# Design review: a minibinder for THEM4

The target was acyl-coenzyme A thioesterase THEM4 from Actinomycetes.

Target sequence: MSTGTPIEVPWRVLPDYRCFGCSPSNEHGLRLSFTHSGDGIECVLRVDRTFESYPGVVHGGIATTVCDEIMGNLLVLKVGTSVFTTTLRTRYLSPLAVGVEYRCVATADDVDAPPYRAYAEITDPDGATCVTAVGTYQPATAAQARERMDLTDTEADLIESALADLRRGQ

Starting binder: GLSLNKLSDKETYEIIYEFARELAGDDNEDALYDLLSVFQHAKRNGKVNKKLLRKLGFSEDQIAAFEAFIEELRSR

All structures and binding effects described here were computed, and however plausible, they are unmeasured predictions.

## 1. Y13E and N45I

Y13, in the binder's first helix, lay against target R117, while N45 in helix 2 had no lasting contact. The mutant ranked far worse than its parent, the starting design. E13 formed a salt bridge with R117 and I45 made no contact. The charge pair may have been a poor substitute for aromatic packing.

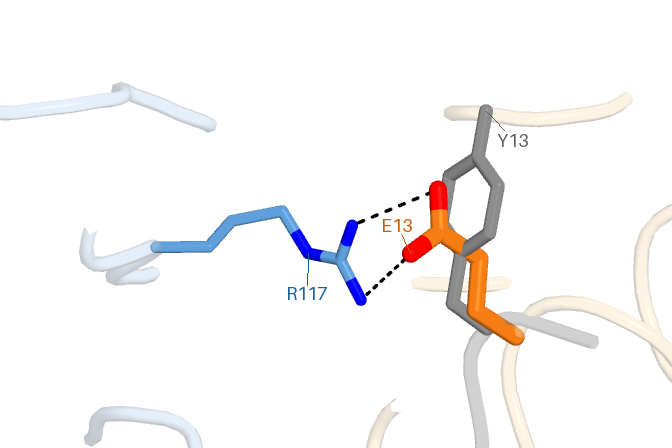
Y13E beside target R117, with the old side chain gray, the new one orange and target residues blue. Each close-up shows one of several predicted models, with close polar atoms joined by dashes; the description keeps to bonds found in a majority of the models.

## 2. L7F and R44A

Binder L7, in the N-terminal loop, grazed target D109, and R44 in helix 2 rested on target V105 and paired with E121. Together the changes were predicted to be very harmful. Neither replacement held a contact, and alanine presumably lacked the reach to span the gap.

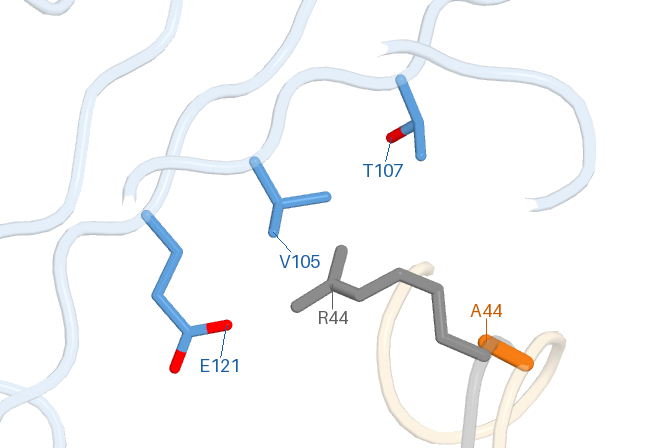
R44A with target V105, T107 and E121.

## 3. S8Y and L52I

Binder loop residue S8 brushed target D109 and D110, and L52 in helix 3 leaned on target T129. This mutant scored far below the parent. It could not be placed reliably on the target, leaving the cause unclear.

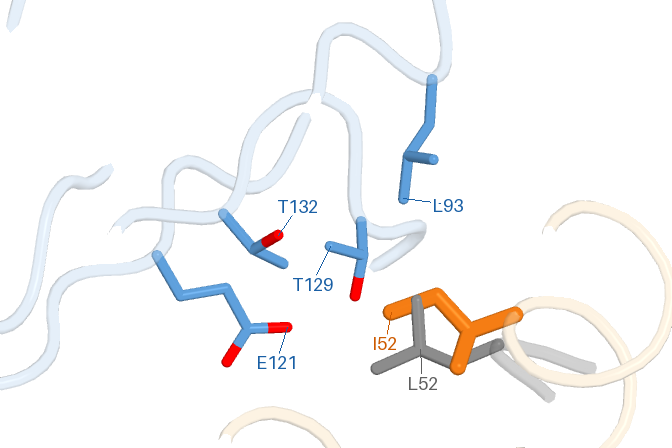
L52I with target L93, E121, T129 and T132.

## 4. D34N and R44Y

In binder helix 2, D34 formed a salt bridge with target R91, and R44 met target V105 and E121. The pair ranked far worse. Its binding mode was uncertain, perhaps because both changes removed charges that complemented the target.

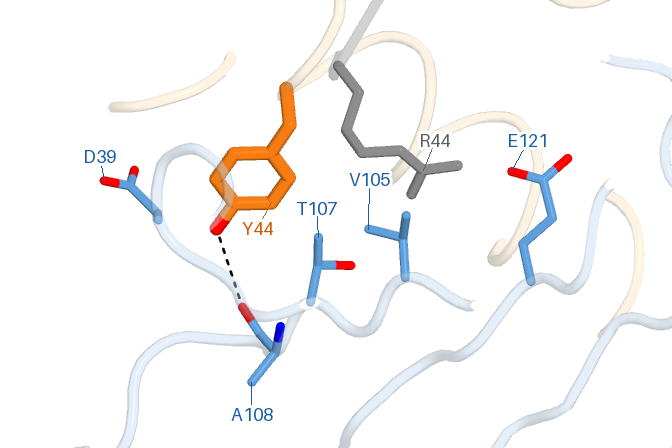
R44Y with target V105, T107 and E121.

## 5. D9E and L56Y

Binder D9, in helix 1, paired with target R117 and bonded to D110 through backbone, but sat near the like-charged D109. L56 in helix 3 covered target L93. The mutant scored below the parent. E9 kept the salt bridge, and Y56 added contacts with target R91 and T132. However, binder H41 and R44 lost their bonds to target E121, suggesting that the larger side chains shifted the fit.

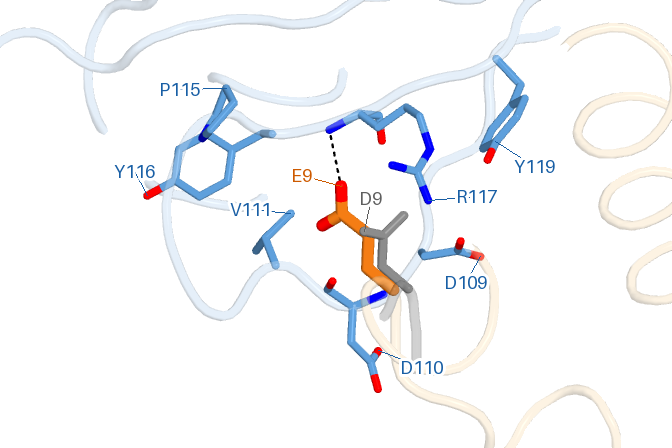
D9E with target D109, D110 and R117.

## 6. E29F and Y33F

Both helix 2 residues met target R89, E29 through a salt bridge and Y33 through packing that extended to V134. The changes were predicted to be strongly harmful. F33 preserved the packing, but F29 only skimmed R89. The lost charge pair was a likely cost, though the missing hydroxyl could also have mattered.

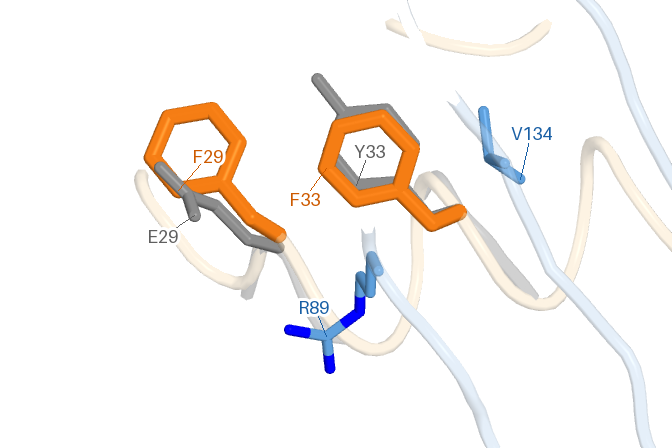
Y33F and E29F with target R89 and V134.

## 7. D9K and K55Y

Binder D9 paired with target R117, and K55 in helix 3 hydrogen-bonded to target S94 and the T129 backbone. The result ranked far worse than the parent. No dependable complex emerged; lysine may have repelled R117, and tyrosine may have disrupted the helix 3 bonds.

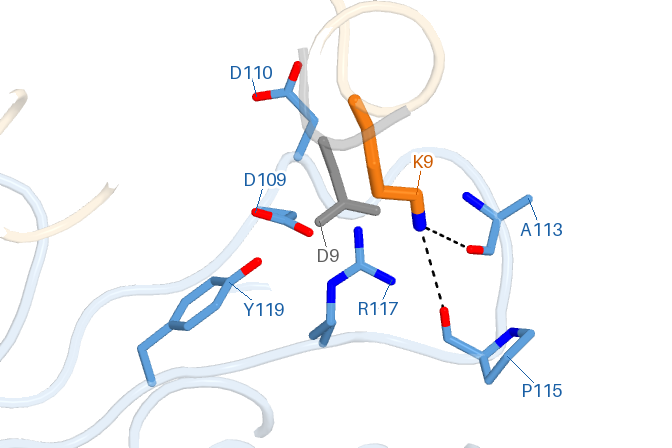
D9K with target D109, D110 and R117.

## 8. S37R and L56I

Binder S37, in helix 2, sat against target T132, and L56 against target L93. The mutant scored far lower. Its placement was unresolved, possibly because arginine crowded a spot that had held a small residue.

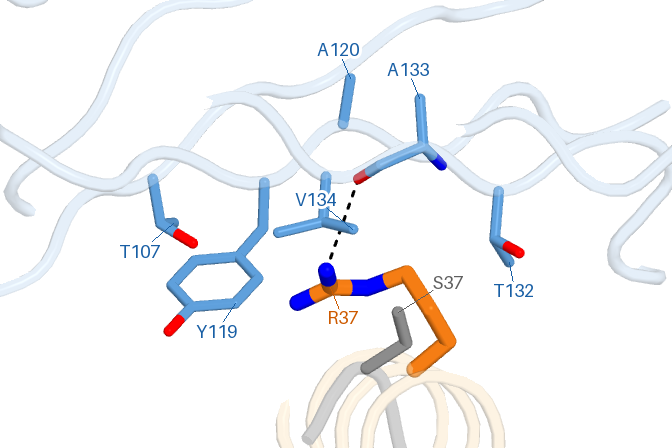
S37R with target Y119, T132 and V134.

## 9. Q40L and L52A

Q40, in binder helix 2, hydrogen-bonded to target D109 and lay on Y119, while L52 touched target T129. These changes were predicted to be very harmful. The model found no convincing arrangement. Leucine could not supply glutamine's hydrogen bond, and alanine offered less packing surface, so either may have contributed.

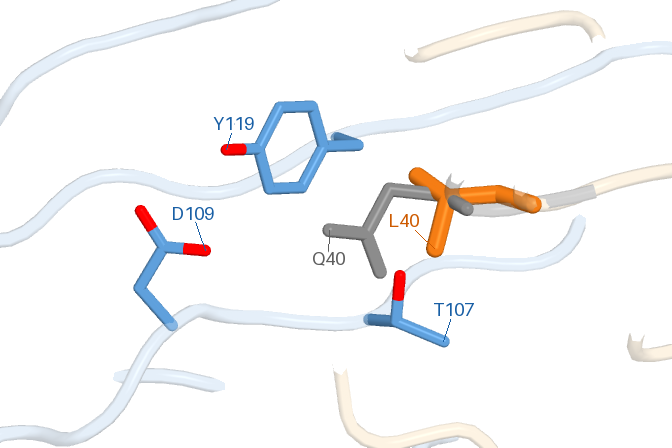
Q40L with target T107, D109 and Y119.

## 10. L7M and Q40S

Binder L7 lightly touched target D109, and Q40 spanned target D109 and Y119. This combination ranked far worse. The docking was unreliable, and serine, though polar, was perhaps too short to replace glutamine.

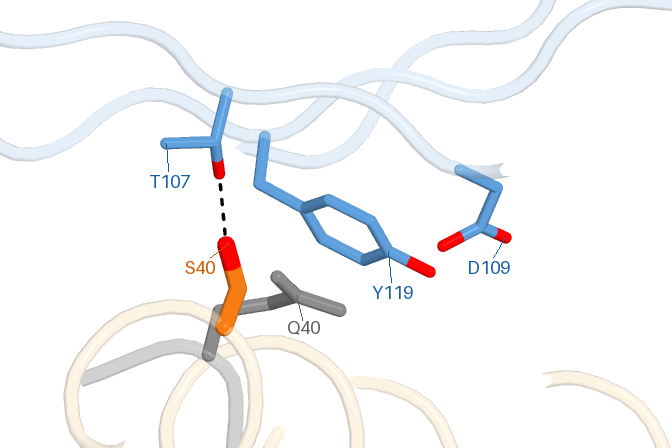
Q40S with target T107, D109 and Y119.

## 11. G1H and D9Q

The binder's terminal G1 had no stable contact, and D9 lay between target R117 and the acidic D109 and D110. The mutant ranked better and became the parent.

H1 stayed free. Q9 gave up the salt bridge but hydrogen-bonded to target D112, R117 and the backbones of D110, A113 and P115. Binder L7, S8 and K10 also gained bonds to that loop, although S37 and H41 lost contacts elsewhere. A neutral amide probably relieved repulsion while donating hydrogen bonds, but its effect was not separated from that of G1H.

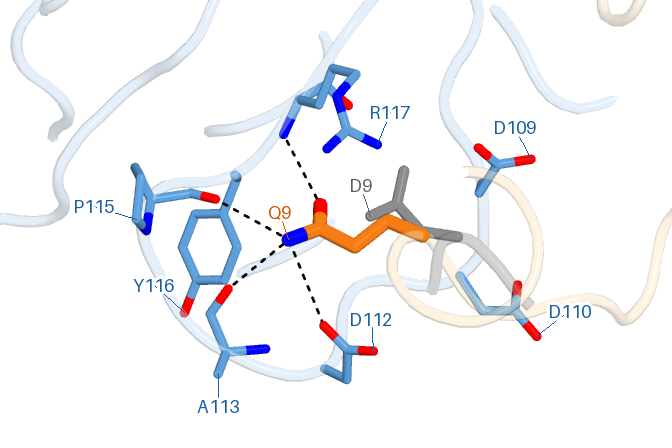
D9Q with target D110, D112, A113, P115 and R117.

## 12. K10E and Y13E

In binder helix 1, K10 made a backbone hydrogen bond to target D112, and Y13 lay on target R117. The pair scored below the new parent. E13 paired with R117, but E10 put negative charge beside D112. Repulsion could explain why binder L7, S8 and Q9 lost bonds to the acidic loop.

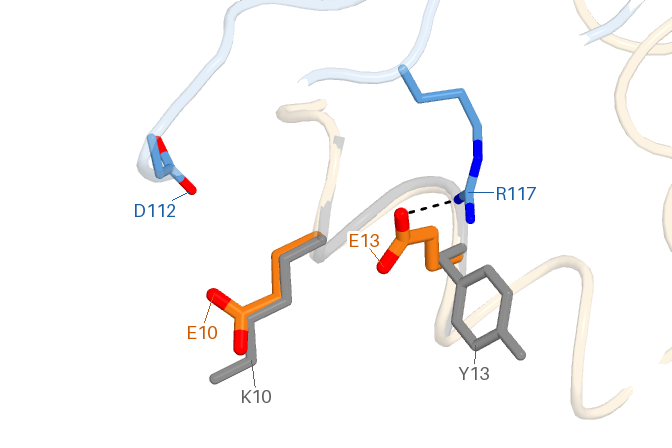
Y13E and K10E with target D112 and R117.

## 13. T12D and Y13E

Binder T12, in helix 1, touched and hydrogen-bonded to target D109, and Y13 rested on target R117. The changes were predicted to be severely harmful. D12 lost contact, E13 ended up against target D109 and D110, and the loop bonds of binder L7, S8 and Q9 were disrupted. The added acids probably displaced the helix.

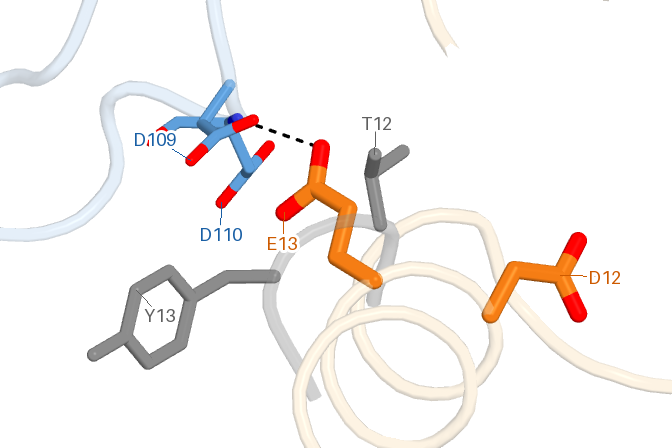
Y13E and T12D with target D109 and D110, the old binder laid onto the new pose.

## 14. Q9R and Y13E

Binder Q9 bonded along the target loop from D110 to R117, next to Y13 on R117. The mutant ranked far worse. R9 paired with target D109 and E13 with R117, but each also lay near a like charge. Binder L7, S8 and K10 lost their loop bonds, which the new salt bridges apparently could not offset.

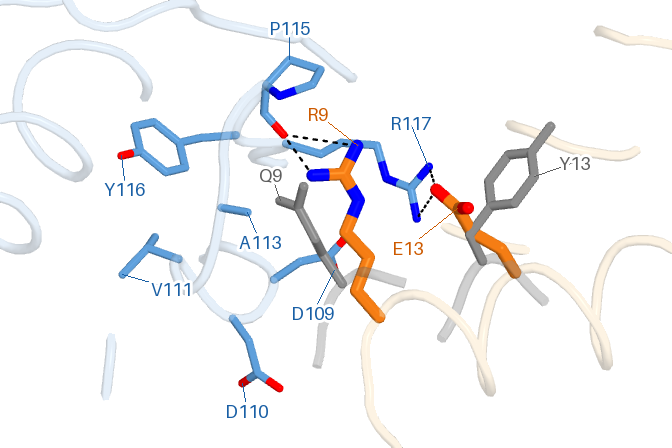
Q9R and Y13E with target D109, P115 and R117.

## 15. L7A and H41N

Binder L7 shared a backbone hydrogen bond with target D110, and H41 in helix 2 just reached target E121. This mutant scored well below the parent. N41 bonded to E121, but A7 detached and binder S8 and Q9 lost loop bonds. Leucine may have helped position the backbone there.

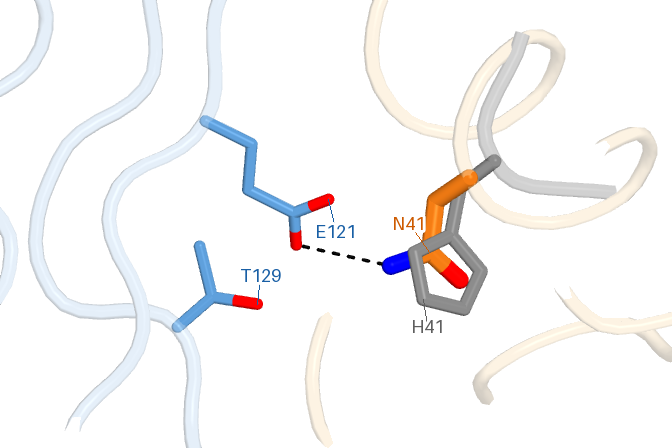
H41N with target E121 and T129.

## 16. E14D and L52T

E14, in binder helix 1, had no persistent contact, and L52 now lay across target T129 and T132. The changes were predicted to be helpful, and both were carried forward.

D14 made no contact. T52 and binder N49 hydrogen-bonded to target T129, while K55 lost its bond there and H41 regained its bond to target E121. A small hydroxyl side chain plausibly suited this polar edge, although E14D may have contributed.

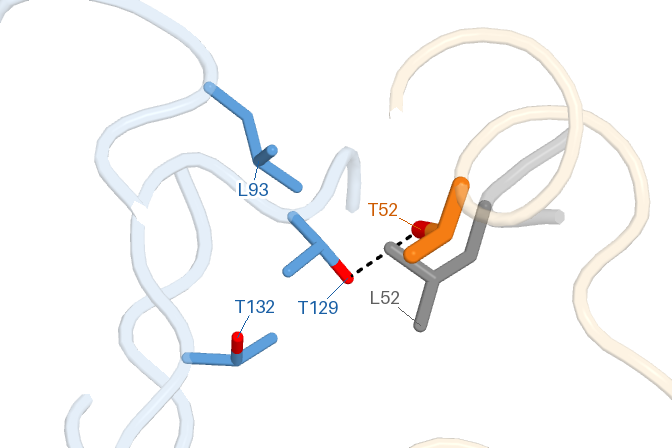
L52T with target L93, T129 and T132.

## 17. Y13E and I70V

Binder Y13 still rested on target R117, and I70 in helix 4 held no target contact. The mutant ranked far worse than the updated parent. V70 made no contact either. E13 paired with R117 but approached target D109, and binder L7 and Q9 lost backbone bonds to the loop. Every mutant containing Y13E had fallen below its parent, implicating that change, though it was never tested alone.

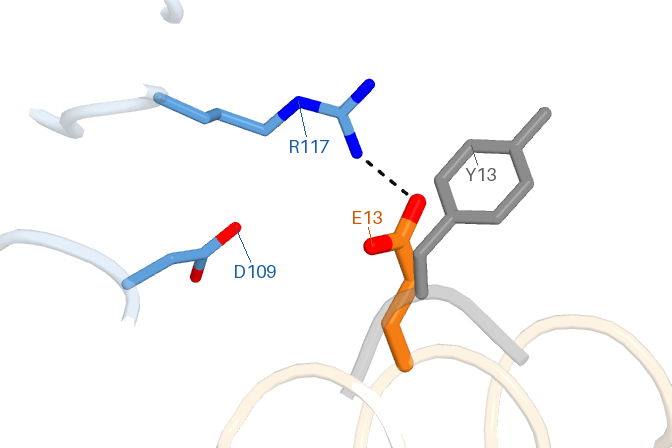
Y13E with target D109 and R117.

## 18. Q40E and R44H

Binder Q40 met target D109 and Y119, and R44 lay on target V105. The pair scored far below the parent. No trustworthy complex was obtained; glutamate may have repelled D109, and histidine lacked arginine's reach.

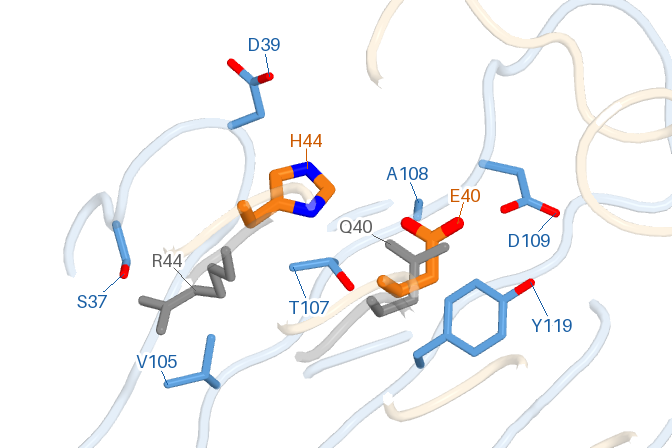
R44H and Q40E with target V105, D109 and Y119.

## What the predictions favored

Mutant 16, carrying G1H, D9Q, E14D and L52T, was the best design. It ranked far better than the start, and its interface was modelled with confidence.

Final binder: HLSLNKLSQKETYDIIYEFARELAGDDNEDALYDLLSVFQHAKRNGKVNKKTLRKLGFSEDQIAAFEAFIEELRSR

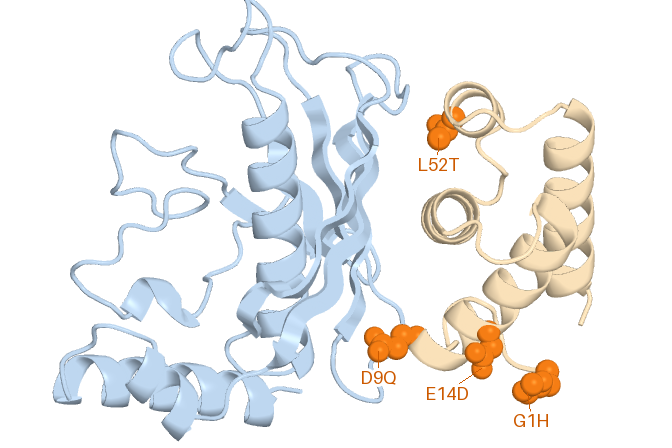
The final complex, with the target pale blue, the binder pale orange and changed side chains as orange spheres.

Because changes came in pairs, these preferences were inferences. At the target's D109–R117 segment, the predictions favored a neutral amide at binder position 9, supported by hydrogen bonds from L7, S8, K10 and T12, and an aromatic Y13 against R117.

Across the target's strands, the favored binder kept acidic E29, D30 and D34 opposite R89 and R91, with Y33 on V134 and L36 on Y119. Glutamine at 40 and lysine at 43 complemented target D109, H41 bonded to E121, and a long arginine at 44 reached V105. Further along, a small polar T52 suited target T129, while K55 bonded to S94 and L56 covered L93.

The predictions disfavored extra acids at binder positions 10, 12 and 13, charge at 9, bulk at 37, and the replacements tried for L7, Q40 and R44. New salt bridges generally did not compensate for lost packing or disrupted hydrogen bonds to the target's acidic loop.